# Mutations in a nanobody directed at a DUF473 domain-containing protein

The site on this target, a DUF473 domain-containing protein from the TACK group, mixes leucine, isoleucine and tyrosine side chains with glutamates and arginines. A binder must cover the nonpolar patches without burying a neighboring charge unpaired. All structures and effects on binding described here came from a structure prediction model, and none was measured in the laboratory.

Target sequence: MRMEEYKIAVVISSGRAVISLLRYLSPLTSERIAMSLPLEGIVVNAGNAIYISLDIEGTLEGVTNQLKAGEVGMNVERKMMIIALRNIKLDFRATRLGIVREGLEVISAAKTGEKARIERI

Starting nanobody sequence: QVQLQESGGGLVQAGGSLRLSCAASGSISSFIEMGWYRQAPGKQRELLASILGSGNTFYADSVKDRFTISRDNAKNTVYLQINSLKPEDTAVYYCNSLYLKPGGKQEHYWGQGTQVTVSS

Backbone model:
């Protein structure tokens, strides 16, 4: 077990993905997410990334304008978790949250408008 | 398929240094995370350091001031520089990687381990 992370599941109709929220990247935001679960969000599949609405106040920290495939970030202003399916460059600043540990292929098949349940493991 | 080959372990006196290497057979730029772990007899395997595809690094508190993780993409190799070694650092050191296959499938690989023995 890794002491510097929270593990969460993103559950969709076709299965689930496991994400590690890495405290060393985003101590305030990762903790706020973990303490607010379970939540439901709505999926937007943009092809290069999966976006999931989060009704959580994030903090802009561990800032990046790009994510590599398998990395997870948050658009704090729009309250959306971002799961990168490919290397992407963002036209906004995002908070780095962590990485997908398993199930990236599963989440990549999520459909826009689908509900996702986000749970602490 | 990714294979990991560790090297650089050995016997060293207390206060000494070693550089451990983990050579990957696949492109290192396709890794989500590579990490170094160790396991002493009778103890659980512990994470020491990791490096993400983005370059972000993590160090366990127990080694933060003495160990440095780095990568050389040209050689598909990740290093762990281990300095100021103590007898309690004696353990088998393992490299681990999380990478993506085409189609987005993820896989974990472990190296075989390399022994580090620190004499007093």
């Amino acid at each position: 077990m890794r002491m510097e992370e929270y593990k969460i599941a993103v559950v969709i109709s076709s299965g689930r993905a496991v994400i590690s929220l890495l405290r060393y990247l985003s101590p305030l935001t990762s903790e706020r997410i973990a303490m607010s679960l379970p939540l439901e969000g709505i999926v937007v599949n943009a092809g290069n990334a999966i976006y999931i609405s989060l009704d959580i106040e994030g903090t802009l920290e561990g800032v990046t304008n790009q994510l590599k495939a398998g990395e997870v970030g948050m658009n704090v202003e729009r309250k959306m978790m971002i799961i990168a399916l490919r290397n992407i460059k963002l036209d906004f600043r995002a908070t780095r949250l962590g990485i997908v540990r398993e199930g990236l292929e599963v989440i990549s098949a999520a459909k826009t408008g689908e509900k996702a349940r986000i749970e602490r493991i | 398929q990714v294979q990991l080959q560790e090297s650089g372990g050995g016997l060293v006196q207390a206060g000494g240094s070693l550089r451990l290497s983990c050579a990957a057979s696949g492109s290192i730029s396709s890794f989500i995370e590579m990490g170094w772990y160790r396991q002493a007899p009778g103890k659980q395997r512990e994470l020491l350091a990791s490096i993400l595809g983005s370059g972000n690094t993590f160090y366990a508190d127990s080694v933060k001031d003495r160990f440095t993780i780095s990568r050389d993409n040209a050689k598909n190799t990740v290093y762990l520089q281990i300095n100021s070694l103590k007898p309690e650092d004696t353990a088998v050191y393992y490299c681990n990687s999380l990478y993506l296959k085409p189609g987005g499938k993820q896989e974990h690989y472990w190296g075989q381990g390399t022994q580090v023995t620190v004499s007093s």

Numbering is sequential along each chain and follows no antibody scheme. Target residues are labeled as such; all other residues, and all mutations, belong to the nanobody. Each variant was built on and compared with the running best, initially the starting design.

## Ser54Gly

Ser54, in CDR2, hydrogen-bonded to target Glu71 through both its backbone and its side chain. With glycine there, the design ranked about the same, and the running best was unchanged. The backbone bond survived, although Ile32 lost contact with target Gly70. The serine hydroxyl therefore appeared to contribute little.

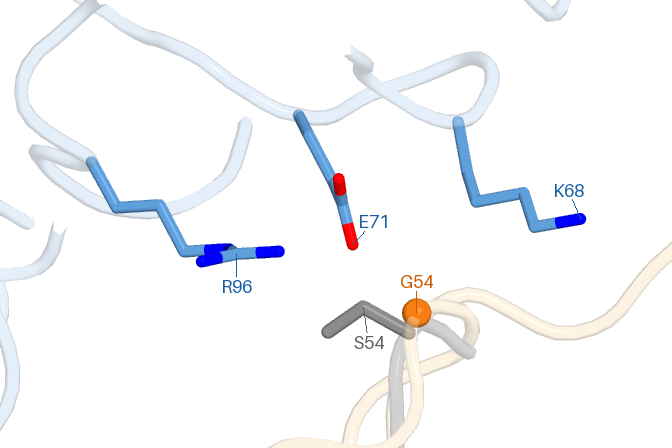
Ser54Gly near target Lys68, Glu71 and Arg96, with the old side chain in gray, the new one in orange and target residues in blue. The close-ups each come from a single predicted structure, whose polar contacts are dashed; the text follows the consensus of the predictions, so the two can differ.

## Ile32Ala, Leu98Pro and Gly103Arg

Ile32, in CDR1, rested against target Gly70 and Ile99. In CDR3, Leu98 grazed target Ile99, Val100 and Arg101, while Gly103 had no stable contact. The variant was a far poorer predicted binder, and the model could not place it reliably. Alanine may have removed useful nonpolar surface, or proline may have distorted the base of CDR3.

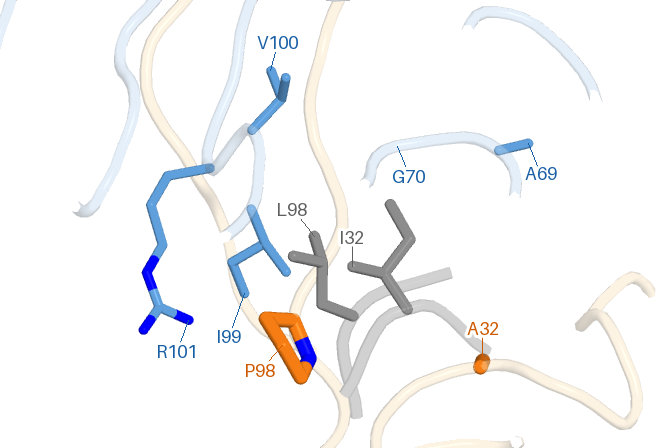
Ile32Ala and Leu98Pro overlaid on the earlier design's pose, near target Gly70, Ile99, Val100 and Arg101.

## Phe58Tyr, Tyr99Glu and Gln106Val

Phe58, in CDR2, lay against target Glu4 and Tyr24. In CDR3, Tyr99 had no lasting contact, whereas Gln106 hydrogen-bonded to the backbone of target Val100, Gly103 and Leu104. The calculation favored this variant, which became the running best.

Tyr58 kept the same partners, Glu99 made no steady contact, and Val106 lay against target Arg101 and Glu102. The glutamine's hydrogen bonds were thus dispensable in this combination, perhaps because they barely repaid the cost of stripping water from the amide. No single mutation could be credited.

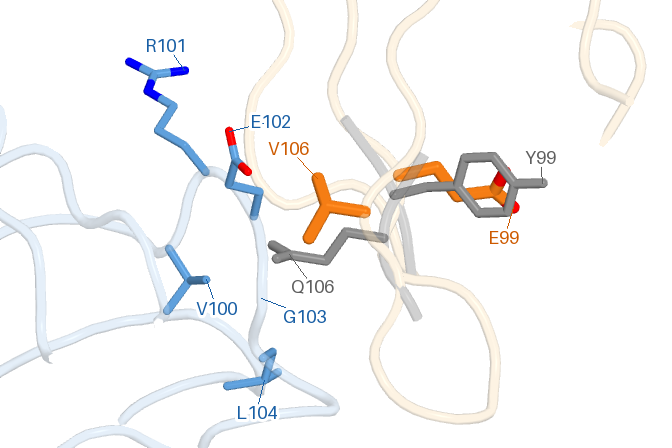
Gln106Val and Tyr99Glu, with target residues Val100 through Leu104.

## Ile32Leu, Ser54Gly and Val106Met

Ile32 contacted target Ile99, Ser54 bonded to target Glu71, and Val106 touched target Arg101 and Glu102. Changing all three was expected to reduce affinity, and the variant was set aside. Leu32 met target Gly70 instead of Ile99, Gly54 lost the bonds to target Glu71, and Met106 additionally reached target Val100. Since Ser54Gly alone had been neutral, the lost packing on target Ile99 was a plausible cause.

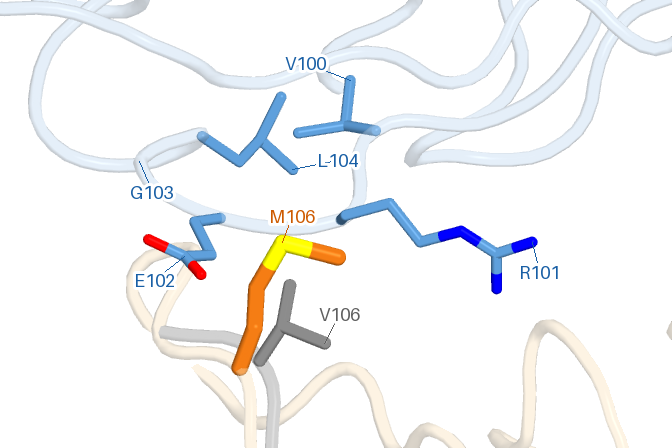
Val106Met beside target Val100, Arg101 and Glu102.

## Phe31Ile

Phe31, in CDR1, had no persistent contact with the target. Replacing it with isoleucine gave a design that ranked far worse and was not kept. No dependable binding arrangement emerged, a result that the contacts did not explain.

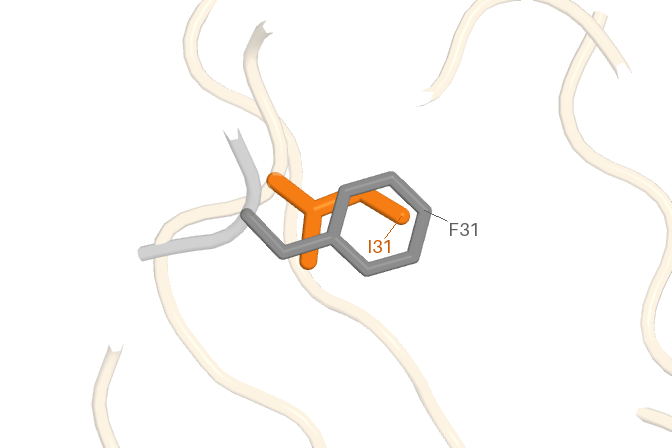
Phe31Ile overlaid on the earlier design's pose, with no target residue close enough to be drawn.

## Phe31Ile, Met34Val and Gly104Leu

Neither Phe31 nor Met34, both in CDR1, steadily touched the target. Gly104, in CDR3, formed a backbone-to-backbone hydrogen bond with target Glu105. This variant was a better predicted binder, and all three mutations were carried forward.

Leu104 retained that bond and packed against target Leu85, Leu104 and Glu105, while Val106 lost target Glu102. Ile31 and Val34 made no stable contacts. Covering a nonpolar patch that glycine could not reach was the likeliest gain, although it was not isolated. The effect of Phe31Ile evidently depended on the accompanying sequence.

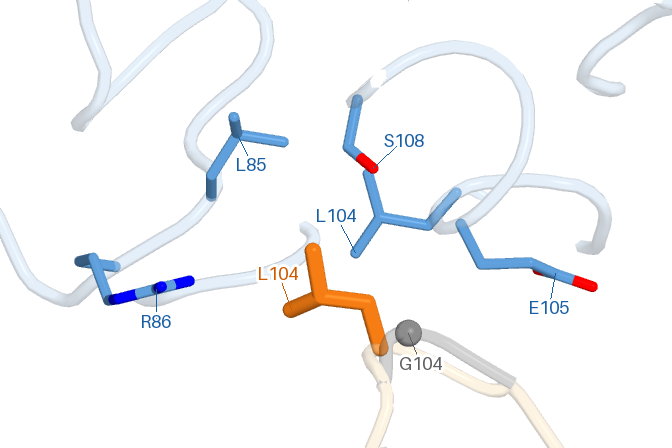
Gly104Leu among target Leu85, Leu104, Glu105 and Ser108.

## Ser50Leu, Ser54Lys and Asn56Leu

In CDR2, Ser50 brushed target Arg2 and Tyr24, and Ser54 bonded to target Glu71. Asn56 lay on target Leu25 and hydrogen-bonded to target Arg96. The combination was strongly disfavored by the calculation, which found no convincing placement. Three larger side chains may have crowded the loop, and lysine may have been repelled by target Lys68 and Arg96.

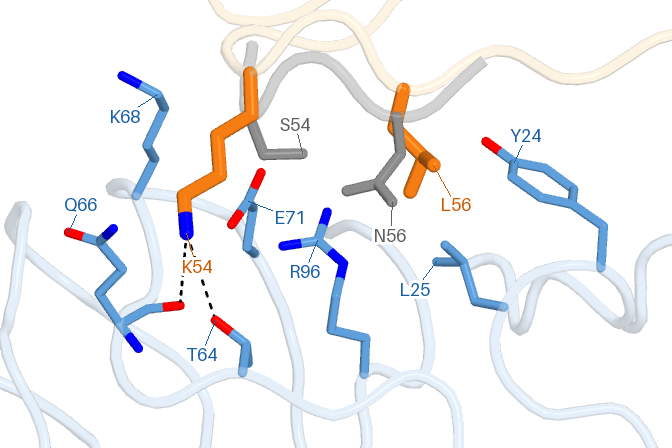
Ser54Lys and Asn56Leu near target Leu25, Lys68, Glu71 and Arg96.

## Leu52Met, Asn56Tyr and Leu98Tyr

Leu52, in CDR2, nestled against target Leu22, Leu25 and Ile99. Asn56 engaged target Leu25 and Arg96, and Leu98 met target Ile99 and Arg101. These mutations were expected to reduce affinity sharply and were dropped.

Tyr56 kept both partners, but Met52 traded target Leu22 and Ile99 for Glu71, and Tyr98 retained only target Arg101. Weaker coverage of the nonpolar patch around target Ile99 probably contributed.

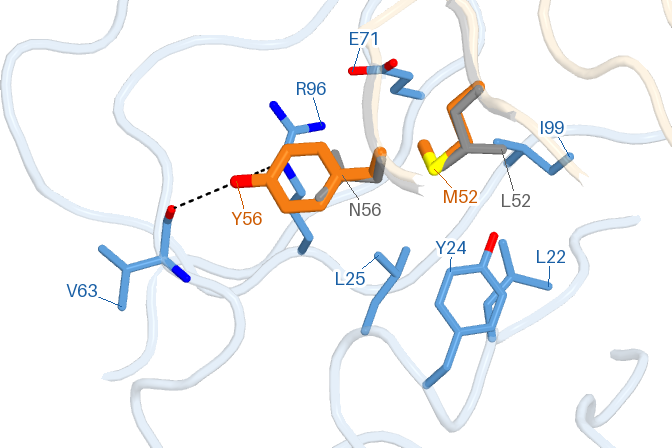
Leu52Met and Asn56Tyr with target Leu22, Leu25, Glu71, Arg96 and Ile99.

## His108Asp

His108, near the end of CDR3, lacked any steady target contact. The aspartate variant ranked better and took over as the running best.

Asp108 made no stable contact either, but the interface shifted. Framework Leu47 gained a backbone hydrogen bond with target Met1, and Glu33 came near the like charge of target Glu4. Leu52 lost target Leu25, while Ser54 and Asn56 lost their bonds to target Glu71 and Arg96, respectively. These mixed changes offered no clear explanation, and the benefit was presumably indirect.

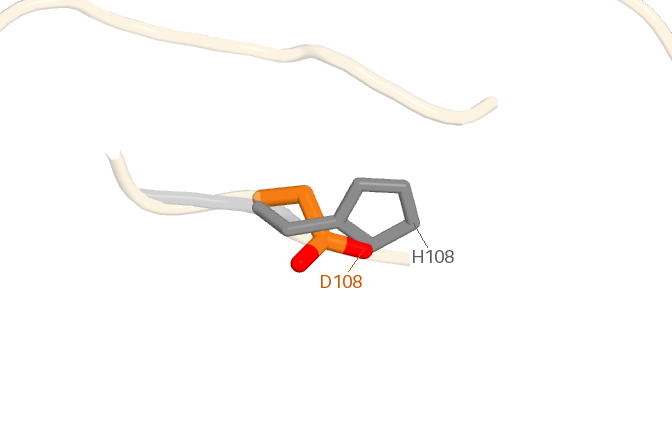
His108Asp, with no target residue close enough to be drawn.

## Asn56Leu, Gly103Asn and Leu104Phe

Asn56 rested on target Leu25, Gly103 skimmed target Glu105, and Leu104 covered target Leu85, Leu104 and Glu105. The result was a poorer predicted binder, leaving the running best in place.

Phe104 kept those contacts and added target Ser108, and Asn103 remained peripheral. However, Leu56 moved to target Arg96, and Leu52 lost target Leu22 and Ile99. The loosening of CDR2 may have outweighed anything the aromatic ring offered.

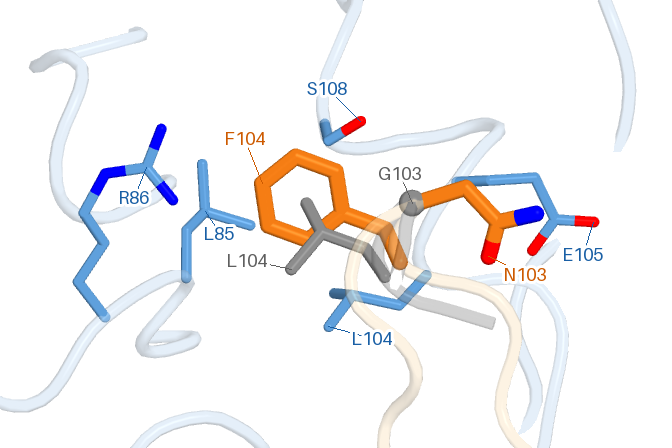
Leu104Phe and Gly103Asn near target Leu85, Leu104, Glu105 and Ser108.

## Gly53Ser, Asn56Asp and Val106Ala

Gly53, in CDR2, lightly touched target Lys68, while Asn56 contacted target Leu25 and Val106 contacted target Arg101. The calculation strongly disfavored the variant, and it was discarded.

Ser53 hydrogen-bonded to target Glu71, and target Arg96 gained a salt bridge from Asp56 and a hydrogen bond from Ser54. Ala106 only grazed the target. The new polar pairs, which must compete with water, may not have compensated for lost packing or for strain from replacing glycine.

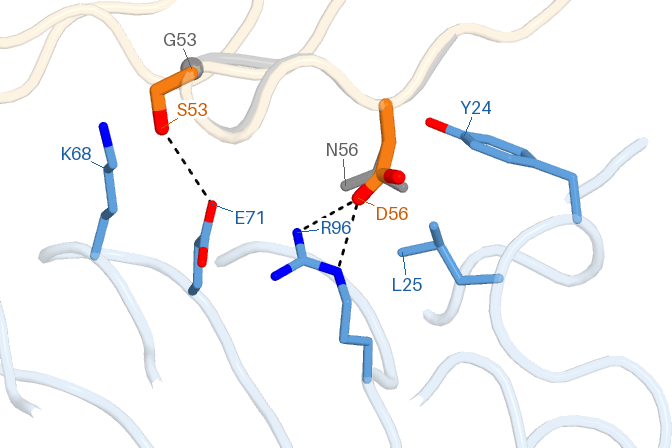
Asn56Asp and Gly53Ser near target Leu25, Lys68, Glu71 and Arg96.

## Asn56Val, Tyr58Leu and Lys105Asn

Asn56 sat on target Leu25, Tyr58 lay against target Glu4 and Tyr24, and Lys105, in CDR3, formed a salt bridge with target Glu105. The variant ranked far worse, and its position on the target was uncertain. Removing both an aromatic face and a complementary charge could have weakened separate parts of the interface.

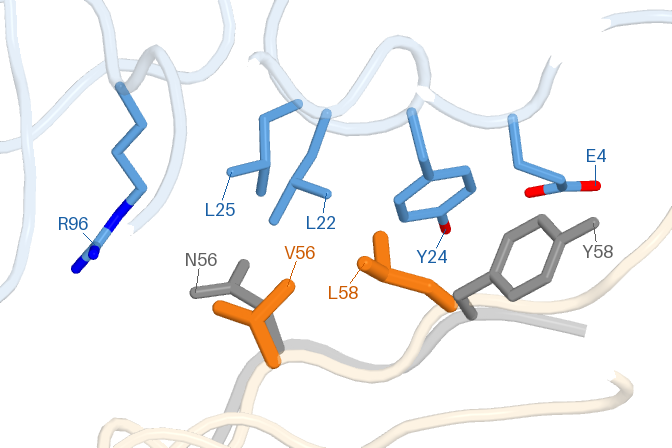
Tyr58Leu and Asn56Val near target Glu4, Tyr24 and Leu25.

## Leu98Tyr

Leu98 packed against target Arg101 in the running best. Tyrosine alone at this position was expected to reduce affinity greatly, and no reliable complex was obtained. The ring was probably too bulky for the space, which suggested that it had also harmed the earlier variant containing it.

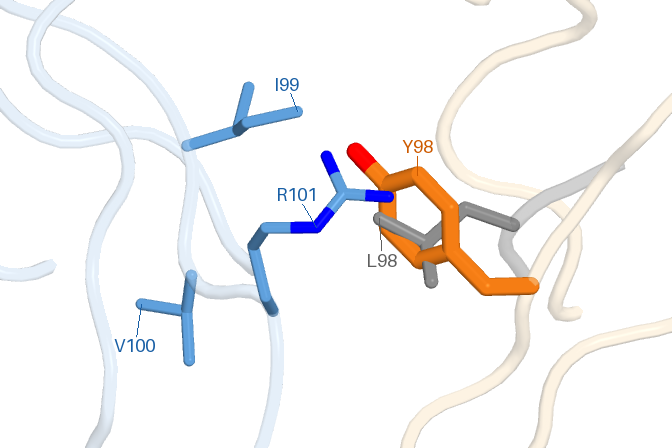
Leu98Tyr overlaid on the earlier design's pose, beside target Ile99, Val100 and Arg101.

## Gly53Phe, Tyr58Trp and Leu100Glu

Gly53 lay at the edge of target Lys68, Tyr58 met target Glu4 and Tyr24, and Leu100, in CDR3, contacted target Ala69 and Leu104. This was a much poorer predicted binder, without a credible docked position. Glutamate would put a charge on a nonpolar patch, and either enlarged side chain could have clashed.

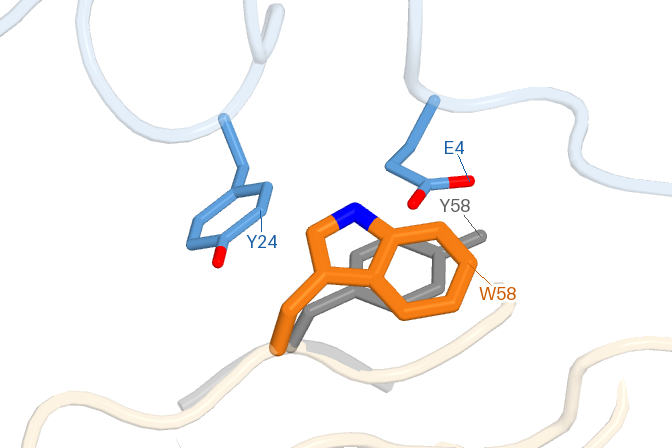
Tyr58Trp overlaid on the earlier design's pose, next to target Glu4 and Tyr24.

## Ile32Glu, Ser50Lys and Asn56Asp

Ile32 covered target Ile99, Ser50 just reached target Tyr24, and Asn56 touched target Leu25. Heavily disfavored by the calculation, the variant could not be positioned with confidence. All three mutations introduced charges beside largely nonpolar side chains, where shedding water would probably be costly.

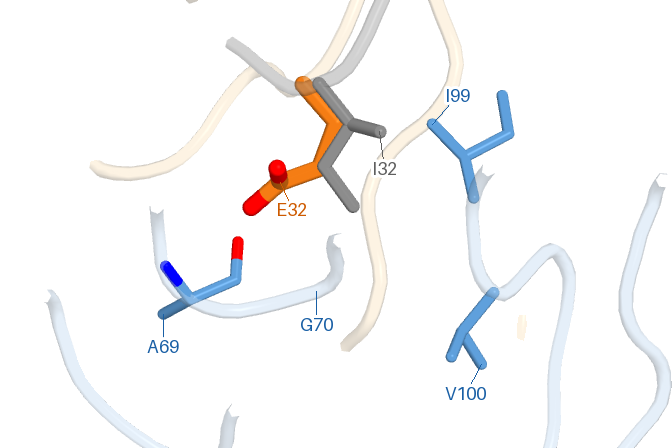
Ile32Glu overlaid on the earlier design's pose, near target Ala69, Gly70, Ile99 and Val100.

## Glu33Asp, Ser54Gly and Val106Met

Glu33, in CDR1, formed salt bridges with target Arg2 and Arg101 and packed on target Ile99. Ser54 made only glancing contacts, and Val106 lay against target Arg101. The variant ranked far worse and was not adopted.

Asp33 kept target Arg101 and Ile99 but lost Arg2, and Leu47 parted from target Met1 and Arg2. Gly54 stayed marginal, while Met106 spread over target Val100, Arg101, Glu102 and Leu104. Aspartate was probably too short to span both arginines, releasing the target's N-terminus, though the mutation was not tested alone.

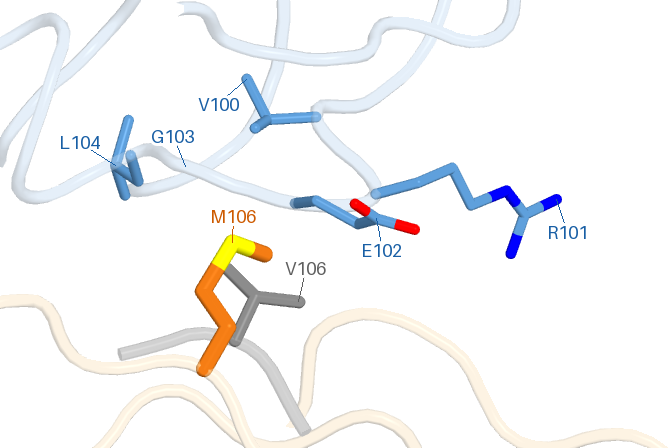
Val106Met with target Val100, Arg101, Glu102 and Leu104.

## The final design

The overall best design carried Phe31Ile, Met34Val, Phe58Tyr, Tyr99Glu, Gly104Leu, Gln106Val and His108Asp. It ranked far better than the starting nanobody, and its interface was predicted with confidence.

Final sequence: QVQLQESGGGLVQAGGSLRLSCAASGSISSIIEVGWYRQAPGKQRELLASILGSGNTYYADSVKDRFTISRDNAKNTVYLQINSLKPEDTAVYYCNSLELKPGLKVEDYWGQGTQVTVSS

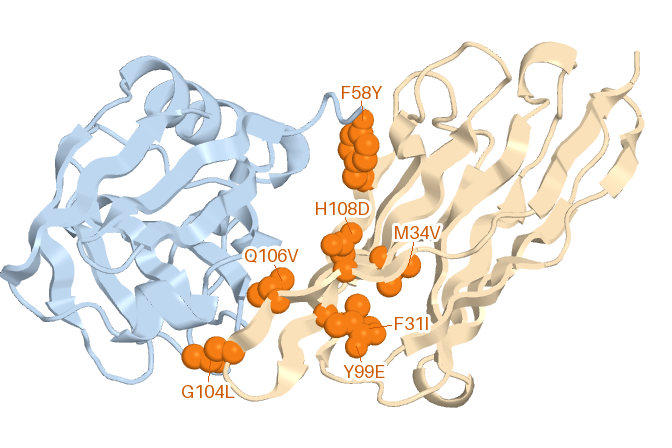
The final complex, with the target in pale blue, the nanobody in pale orange and side chains that differ from the start as orange spheres.

## What the predictions favored at this site

The predictions favored medium-sized aliphatic side chains on the nonpolar patches: Ile32 and Leu52 around target Ile99 and Leu22, Leu100 on target Ala69 and Leu104, and Leu104 on target Leu85 and Leu104. Leu98 and Val106 lay against target Arg101, and tyrosine or phenylalanine at position 58 suited target Tyr24.

Charges were retained where they had partners, with Glu33 reaching target Arg2 and Arg101, and Lys105 pairing with target Glu105. Backbone hydrogen bonds joined framework Arg45 and Leu47 to target Met1, and Leu104 to target Glu105. Aspartate was preferred to histidine at position 108 despite making no steady contact.

The clearest thing to avoid was tyrosine at position 98. Shortening Glu33, placing charges on nonpolar patches, enlarging Ser50 or Gly53, and replacing Asn56 against target Leu25 were also disfavored, but were tested only alongside other mutations. Extra polar bonds or broader contacts did not improve predicted binding when existing packing or salt bridges were lost.